# An antibody Fv against a Thermoactinomyces TubC docking domain

A helical surface that mixes hydrocarbon with charge poses a chemical problem: a binder has to cover the greasy parts without stranding charged groups away from water. The target here was such a surface, on a TubC N-terminal docking domain-containing protein from Thermoactinomyces. All structures and binding effects below were computed, and none is an experimental finding.

Target sequence: MMTLDLIEKVKEIGGELRVEGNQLKYRLPSGSERLVELIREKKMAIVTALTRPLIKNDEDYMNILRKLYVLARRIEAGEESLLKEYDELERLVLLYQGLI

Starting Fv: VH: QVQLPESGPRLVKPSETLSLTCSVSGETVSRYLGIWTWIRQHPGKGLEWIGNILYNGNTFYSPSLKTRLTISIDTSKNQFYLRLNSATAADTAVYYCARFNFGAISKTFRLLEYEVWGQGTTVTVSS VL: DIVMTQSPLSLPVTPGEPASISCRSSQSLLDDDGDYFLDWYLQKPGQSPQLLIYLYFRRTSGVPDRFSGSGSGTYFTLKISRVEAEDVGVYYCMQMLQVPPTFGQGTKVEIK

A model of the two together, with the target as the first chain:
């Protein structure tokens, strides 16, 4: 089950997901132990999906890929602090492609 | 080392379909951040972006060419393709395939090739 | 589409002299992060295009510091402080702020 499907499934069963500060908070009905395991495994992807605008069209997608290219070049040139932003944008691409 | 040789007929008759293949070696077209791209260069004019395709088959087309254009990918052959229907003399150009962006960051970023271009192939549309 | 207009289209130079190429876009290239998505490519004779400058002023790895980019809004400039024989070729500006990406017409730099 990929991250966006997992988020929708939690909503369908009456559960709740939210981000407070840097922490993912969740509340699920009893008997949801498999979903809790998936939520823990996919924490970073869920946090990204709940806190960043998702890619919704071709223009968004190309813009994000362009930014990833620029970040990669700047990280190669020594700007290592950009790795966090690179990882966030890469997760948006992976979410759009259904790969996480 | 990544290489992207273009191949296909060099002469195309008007109204026929222009078809080109980009054969990728040194990396897989399955890289999810790769942007597999066709660009052409007109005689006495500049470069024109044609379109691109992602590993999963999603395509982005130049609005001016969209109605005649198909870009496709075959991951089992590690190739992607250009088809341009109803060719005219205005389609005479050098055609490049290229890969923009890449699928992953490595701690040794300097070993990655951020843009890779084929050598280009000349296609002439003429009777 | 964003139209990119280069000037001049032909630029004969004497080695050791400066060269300047301008690129004007039909609309601002400013993105939502405050960066200008304007790139400069060089196509040397018999070669495929190669990226020199990205984000209007940032040199790619290995590009000499005699190359510099500047600009804002809709007007951008590539300068070569002292042209060398290896700098001949066709220079293109390109925007990738919007689909479709678009190129300028090219500026042919050659030794006179």

The prefixes H: and L: mark the binder's heavy and light chains, and unprefixed residues belong to the target. Numbering runs sequentially along each chain. The starting Fv was the first lead.

## Heavy-chain loops and the light-chain flank

L to V at position H:54 with E to V at H:113, versus the current lead: a large predicted advantage to the lead. H:L54 had rested against Y61, while H:E113 had no stable contact. The mutant could not be placed reliably on the target, so neither change could be singled out.

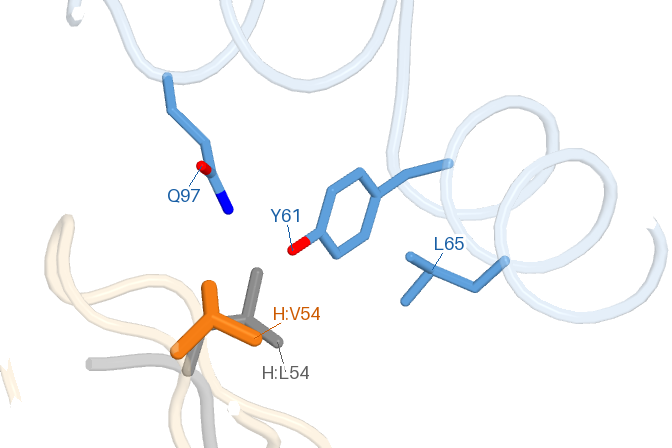
L to V at H:54 near Y61, L65 and Q97, with the old side chain gray, the new one orange and target residues blue. Only one of the repeated predictions is pictured each time, with dashes for its possible hydrogen bonds; the discussion ignores those that don't recur across predictions.

Introducing G to K at H:103 and E to V at H:113 sharply decreased predicted affinity. H:G103 had only grazed E90, and again no dependable complex emerged. The shared change at H:113 became the suspect, perhaps because the glutamate supported the shape of CDR-H3.

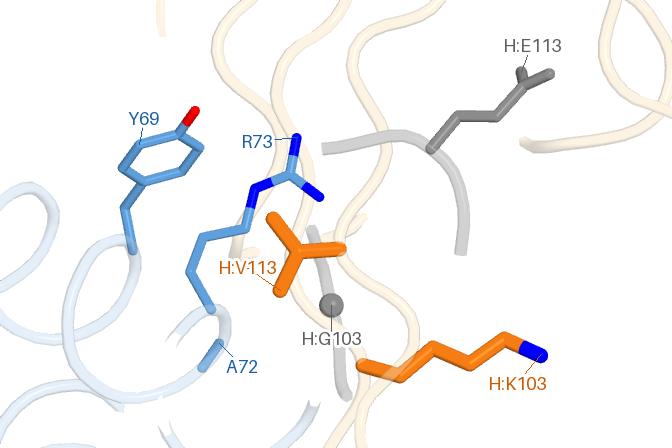
G to K at H:103 and E to V at H:113, with Y69, A72 and R73.

A mutant with L to K at H:112 and D to Y at L:35 was predicted to bind neither more strongly nor more weakly. Neither original residue had a lasting contact, nor did the lysine. The tyrosine lay against V70 and hydrogen-bonded to R74, but these additions brought the pair no net gain.

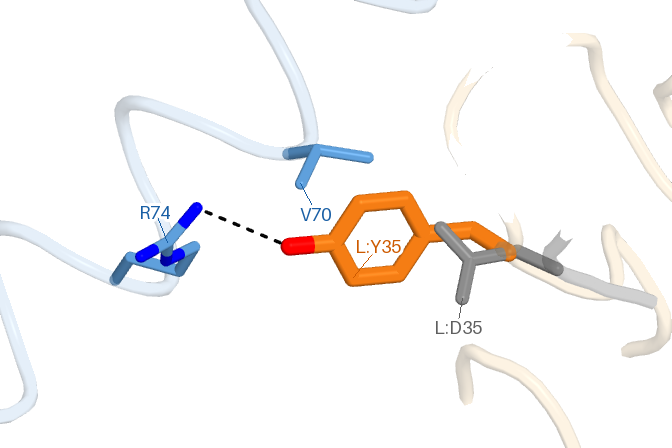
D to Y at L:35 beside V70 and R74, with the old binder superposed on the new pose.

Following E to P at H:115 and Y to R at L:54, the modelled complex was less stable, and its pose uncertain. H:E115 had made no regular contact, whereas framework residue L:Y54 had leaned on R73. Arginine there might have repelled R73, or proline might have strained the heavy-chain loop.

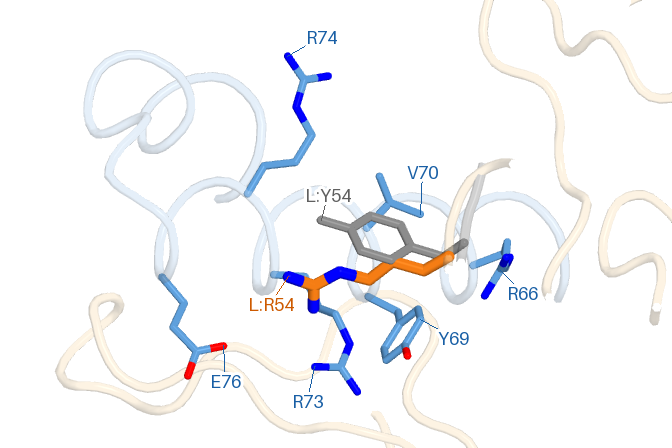
Y to R at L:54, overlaid on the earlier pose near V70, R73 and R74.

Y to F at H:55 with F to G at H:109 rendered the binder no more or less sticky in the model. Packing of H:55 on Q97 and L99, and of H:109 on A72 and E76, dwindled to glancing contacts, while H:I35 picked up M62. The lost contacts were apparently dispensable or compensated.

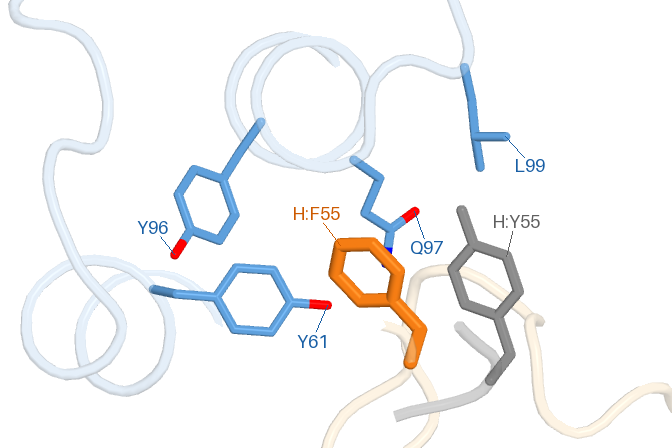
Y to F at H:55, with Y61, Y96, Q97 and L99.

## CDR-H1, CDR-H2 and the acidic CDR-L1

For predicted binding, L to H at H:54 with D to Y at L:32 was highly detrimental. The lead had a leucine against Y61 and a salt bridge from L:D32 to K67; the mutant had no trustworthy pose. Either a polar ring at a hydrophobic contact or the missing charge could have been responsible.

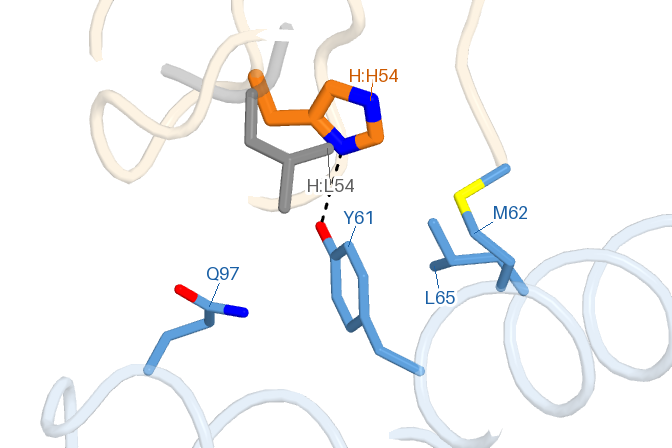
L to H at H:54, with Y61, M62, L65 and Q97.

L to R at H:33 with D to I at L:33, against the current lead: a predicted tie. H:L33 had brushed L65, L68 and V93, among others, whereas arginine formed a salt bridge with E90, and H:Y32 stopped packing there. L:33 traded its salt bridge with K67 for packing on V70 and L71 and a backbone hydrogen bond to R74. Gains and losses may have cancelled.

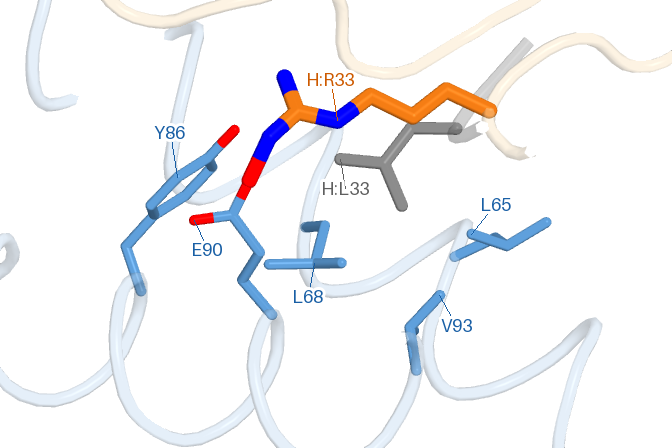
L to R at H:33, with L65, L68, Y86, E90 and V93.

## CDR-H3 between A72 and Y86

Introducing A to L at H:104 and L to Y at H:111 increased predicted affinity, and this mutant became the lead. Alanine had scarcely reached Y86; leucine nestled against A72, I75 and Y86, with a backbone hydrogen bond to Y86. H:111, previously without a steady partner, now lay on E76, and H:F102 gained a backbone-to-backbone hydrogen bond with Y69. Fuller coverage of a hydrophobic patch plausibly helped, though the two changes were not separated.

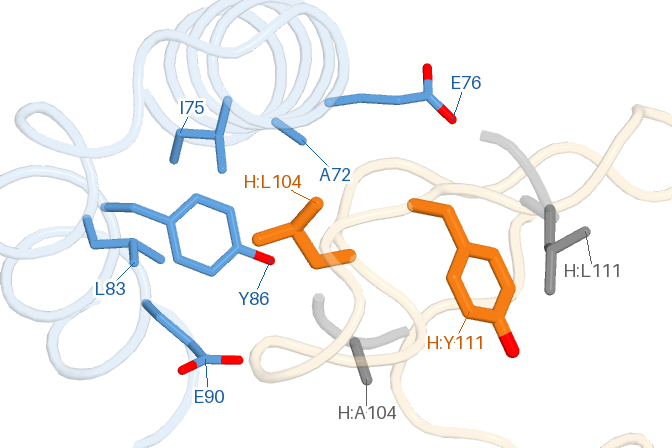
A to L at H:104 and L to Y at H:111, with A72, I75, E76 and Y86.

The mutant with T to K at H:59 and L to R at H:112 was the weaker predicted binder. H:59 lost only a faint touch on D58. In the new lead, however, H:L112 lay across Y69, A72, R73 and E76, with a backbone hydrogen bond to E76, and arginine kept none of this. A charge here probably cost something only once the position had joined the interface, which would fit the earlier tie with lysine.

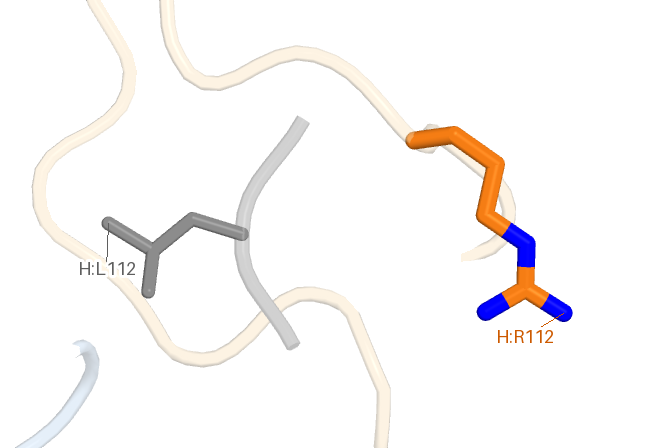
L to R at H:112, with the old binder superposed on the new pose and no target residue close enough to draw.

After L to R at H:104 and F to P at L:37, the computed complex was much less stable. Arginine kept Y86 and formed salt bridges with D87 and E90, but left A72 and I75, and H:K107 lost its own bridge to D87. Proline gave up the phenylalanine's packing on R66 and V70. The new charge pairs apparently could not repay the lost packing.

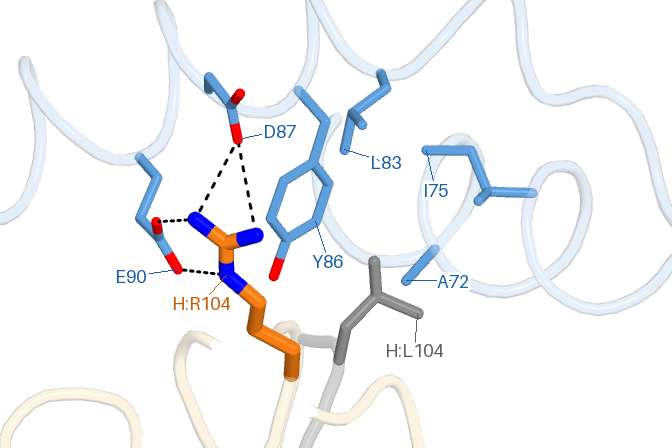
L to R at H:104, with A72, I75, Y86, D87 and E90.

L to D at H:112 with D to L at L:35 left the binder far less sticky in the prediction. L:35 touched V70 before and after, but aspartate at H:112 lost all the leucine's contacts. As with arginine, a charged group seemed a poor substitute for hydrocarbon, and repulsion from E76 may have added to the cost.

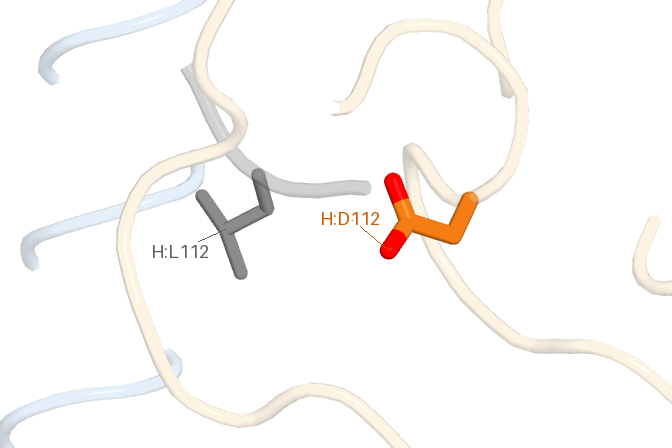
L to D at H:112, with the old binder superposed on the new pose and no target residue within drawing range.

## The helix around R73 and R74

D to Y at L:35 with T to E at L:60 was predicted to be beneficial, and both were carried forward. Tyrosine kept the V70 contact and added a hydrogen bond to R74. Glutamate made a salt bridge with R73 where threonine had no regular partner, and L:R58 no longer sat near the like-charged R74. Since the tyrosine had earlier featured in a tie, the glutamate may have mattered more, but the background and partner change also differed.

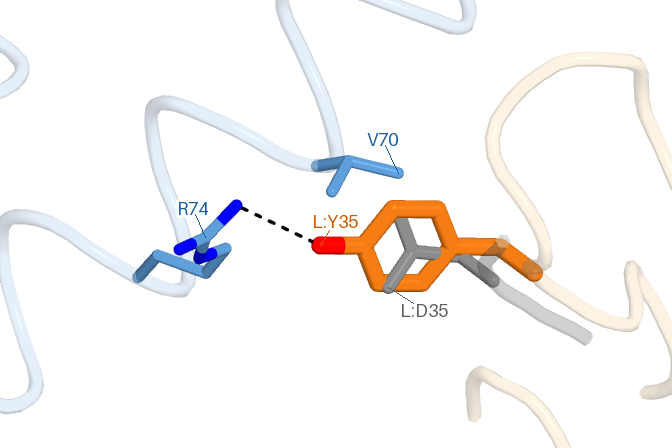
D to Y at L:35, with V70 and R74.

L to S at H:104 with Y to L at H:114, versus the current lead: predicted advantage to the lead. Serine only skimmed Y86 and E90, leaving H:F109 to take up A72 and I75. Leucine at H:114 retained Y69 and R73 but lost the tyrosine's packing and hydrogen bond with E76. The result again suggested a need for hydrophobic bulk at H:104, without isolating it.

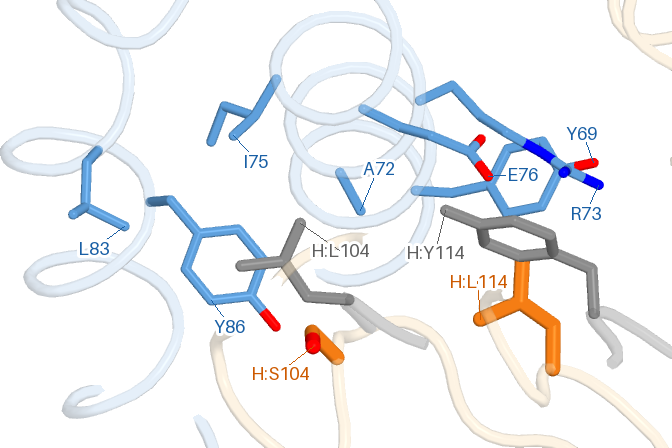
L to S at H:104 and Y to L at H:114, with Y69, A72, I75, E76 and Y86.

## The heavy chain from D58 to L99

Introducing G to T at H:34 and L to V at H:54 raised predicted affinity, and the mutant took over as lead. H:34 had no persistent contact either way, and valine sat on Y61 as leucine had. H:L112 gained packing on Y69, but the contacts did little to explain the improvement. Valine was tolerated here, strengthening the suspicion that the change at H:113 had undermined the first mutant.

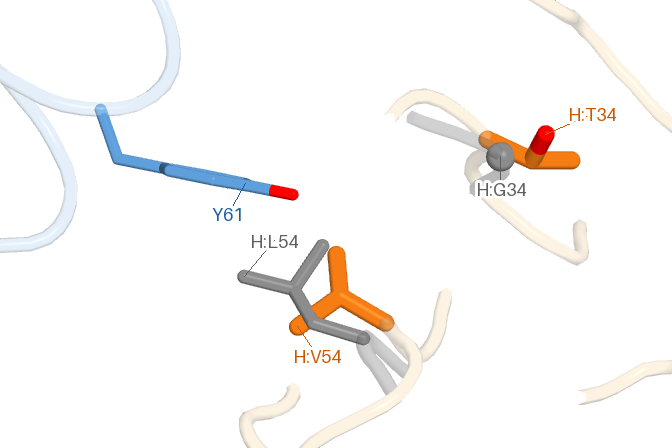
L to V at H:54 and G to T at H:34, with Y61.

With L to H at H:33 and F to M at H:102, the mutant was expected to bind more weakly. Methionine preserved the contacts with L65 and Y69, including the backbone hydrogen bond. Histidine lost the leucine's hold on L65, L68 and V93, and hydrogen bonds from H:Y32 to Y61 and H:N58 to D58 vanished. H:33 was thus the likelier cause; arginine had been tolerated there earlier, but it had replaced looser contacts and reached E90.

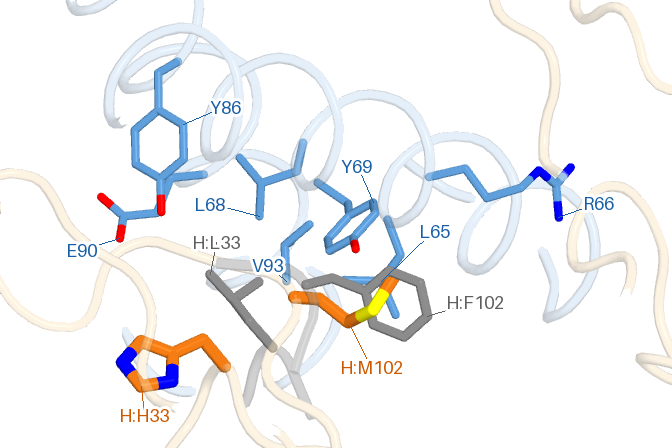
L to H at H:33 and F to M at H:102, with L65, L68, Y69 and V93.

Following Y to S at H:55 and N to Y at H:58, the modelled complex was about equally stable, and the lead stayed. H:55 let go of L99 and just grazed Q97, while H:58 exchanged its hydrogen bond to D58 for packing on Y96. One aromatic contact may have stood in for another.

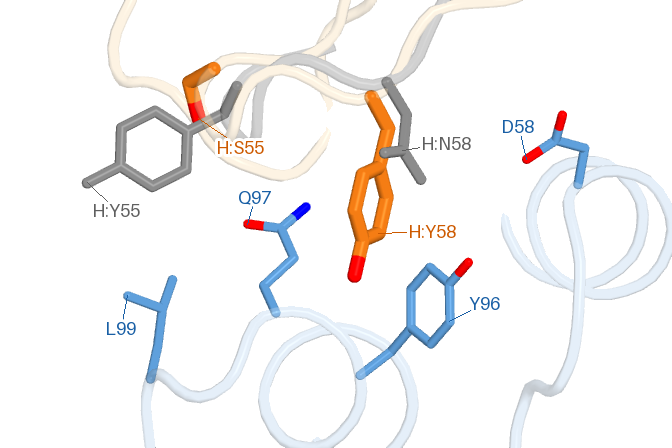
Y to S at H:55 and N to Y at H:58, with D58, Y96, Q97 and L99.

## What the target wants

The best design carried H:T34, H:V54, H:L104, H:Y111, L:Y35 and L:E60. Its interface was modelled with confidence, and it was predicted to bind far better than the starting Fv.

Final Fv: VH: QVQLPESGPRLVKPSETLSLTCSVSGETVSRYLTIWTWIRQHPGKGLEWIGNIVYNGNTFYSPSLKTRLTISIDTSKNQFYLRLNSATAADTAVYYCARFNFGLISKTFRYLEYEVWGQGTTVTVSS VL: DIVMTQSPLSLPVTPGEPASISCRSSQSLLDDDGYYFLDWYLQKPGQSPQLLIYLYFRRESGVPDRFSGSGSGTYFTLKISRVEAEDVGVYYCMQMLQVPPTFGQGTKVEIK

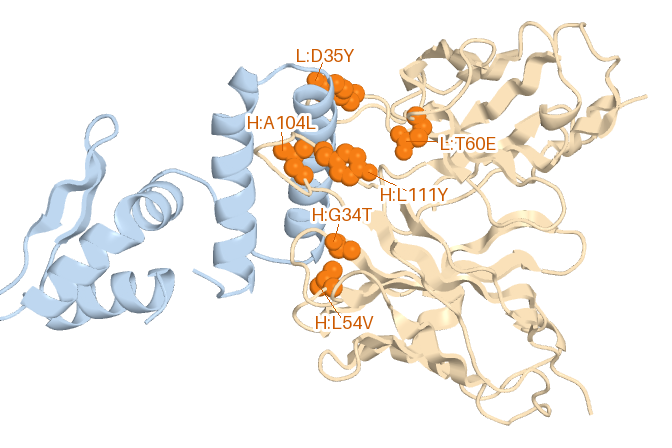
The final complex, with the target pale blue, the binder pale orange and side chains that differ from the start as orange spheres.

The predictions favored a hydrophobic core: leucine at H:104 against A72, I75 and Y86, at H:112 against Y69, A72 and R73, and at H:33 against L65, L68 and V93. An aliphatic residue at H:54 covered Y61, and aromatics at H:102 and L:37 flanked Y69.

Around that core, they favored complementary polar groups: L:E60 for R73, L:Y35 for R74, L:D33 for K67, H:K107 for D87 and E90, and H:R110 for E80. H:55 appeared forgiving.

Because changes came in pairs, the cautions are inferences. The predictions argued against charged or small polar side chains at H:104, charges at an engaged H:112, histidine at H:33 or H:54, proline at L:37 or H:115, arginine at L:54, and valine in place of H:E113, even though that glutamate had no steady hold on the target.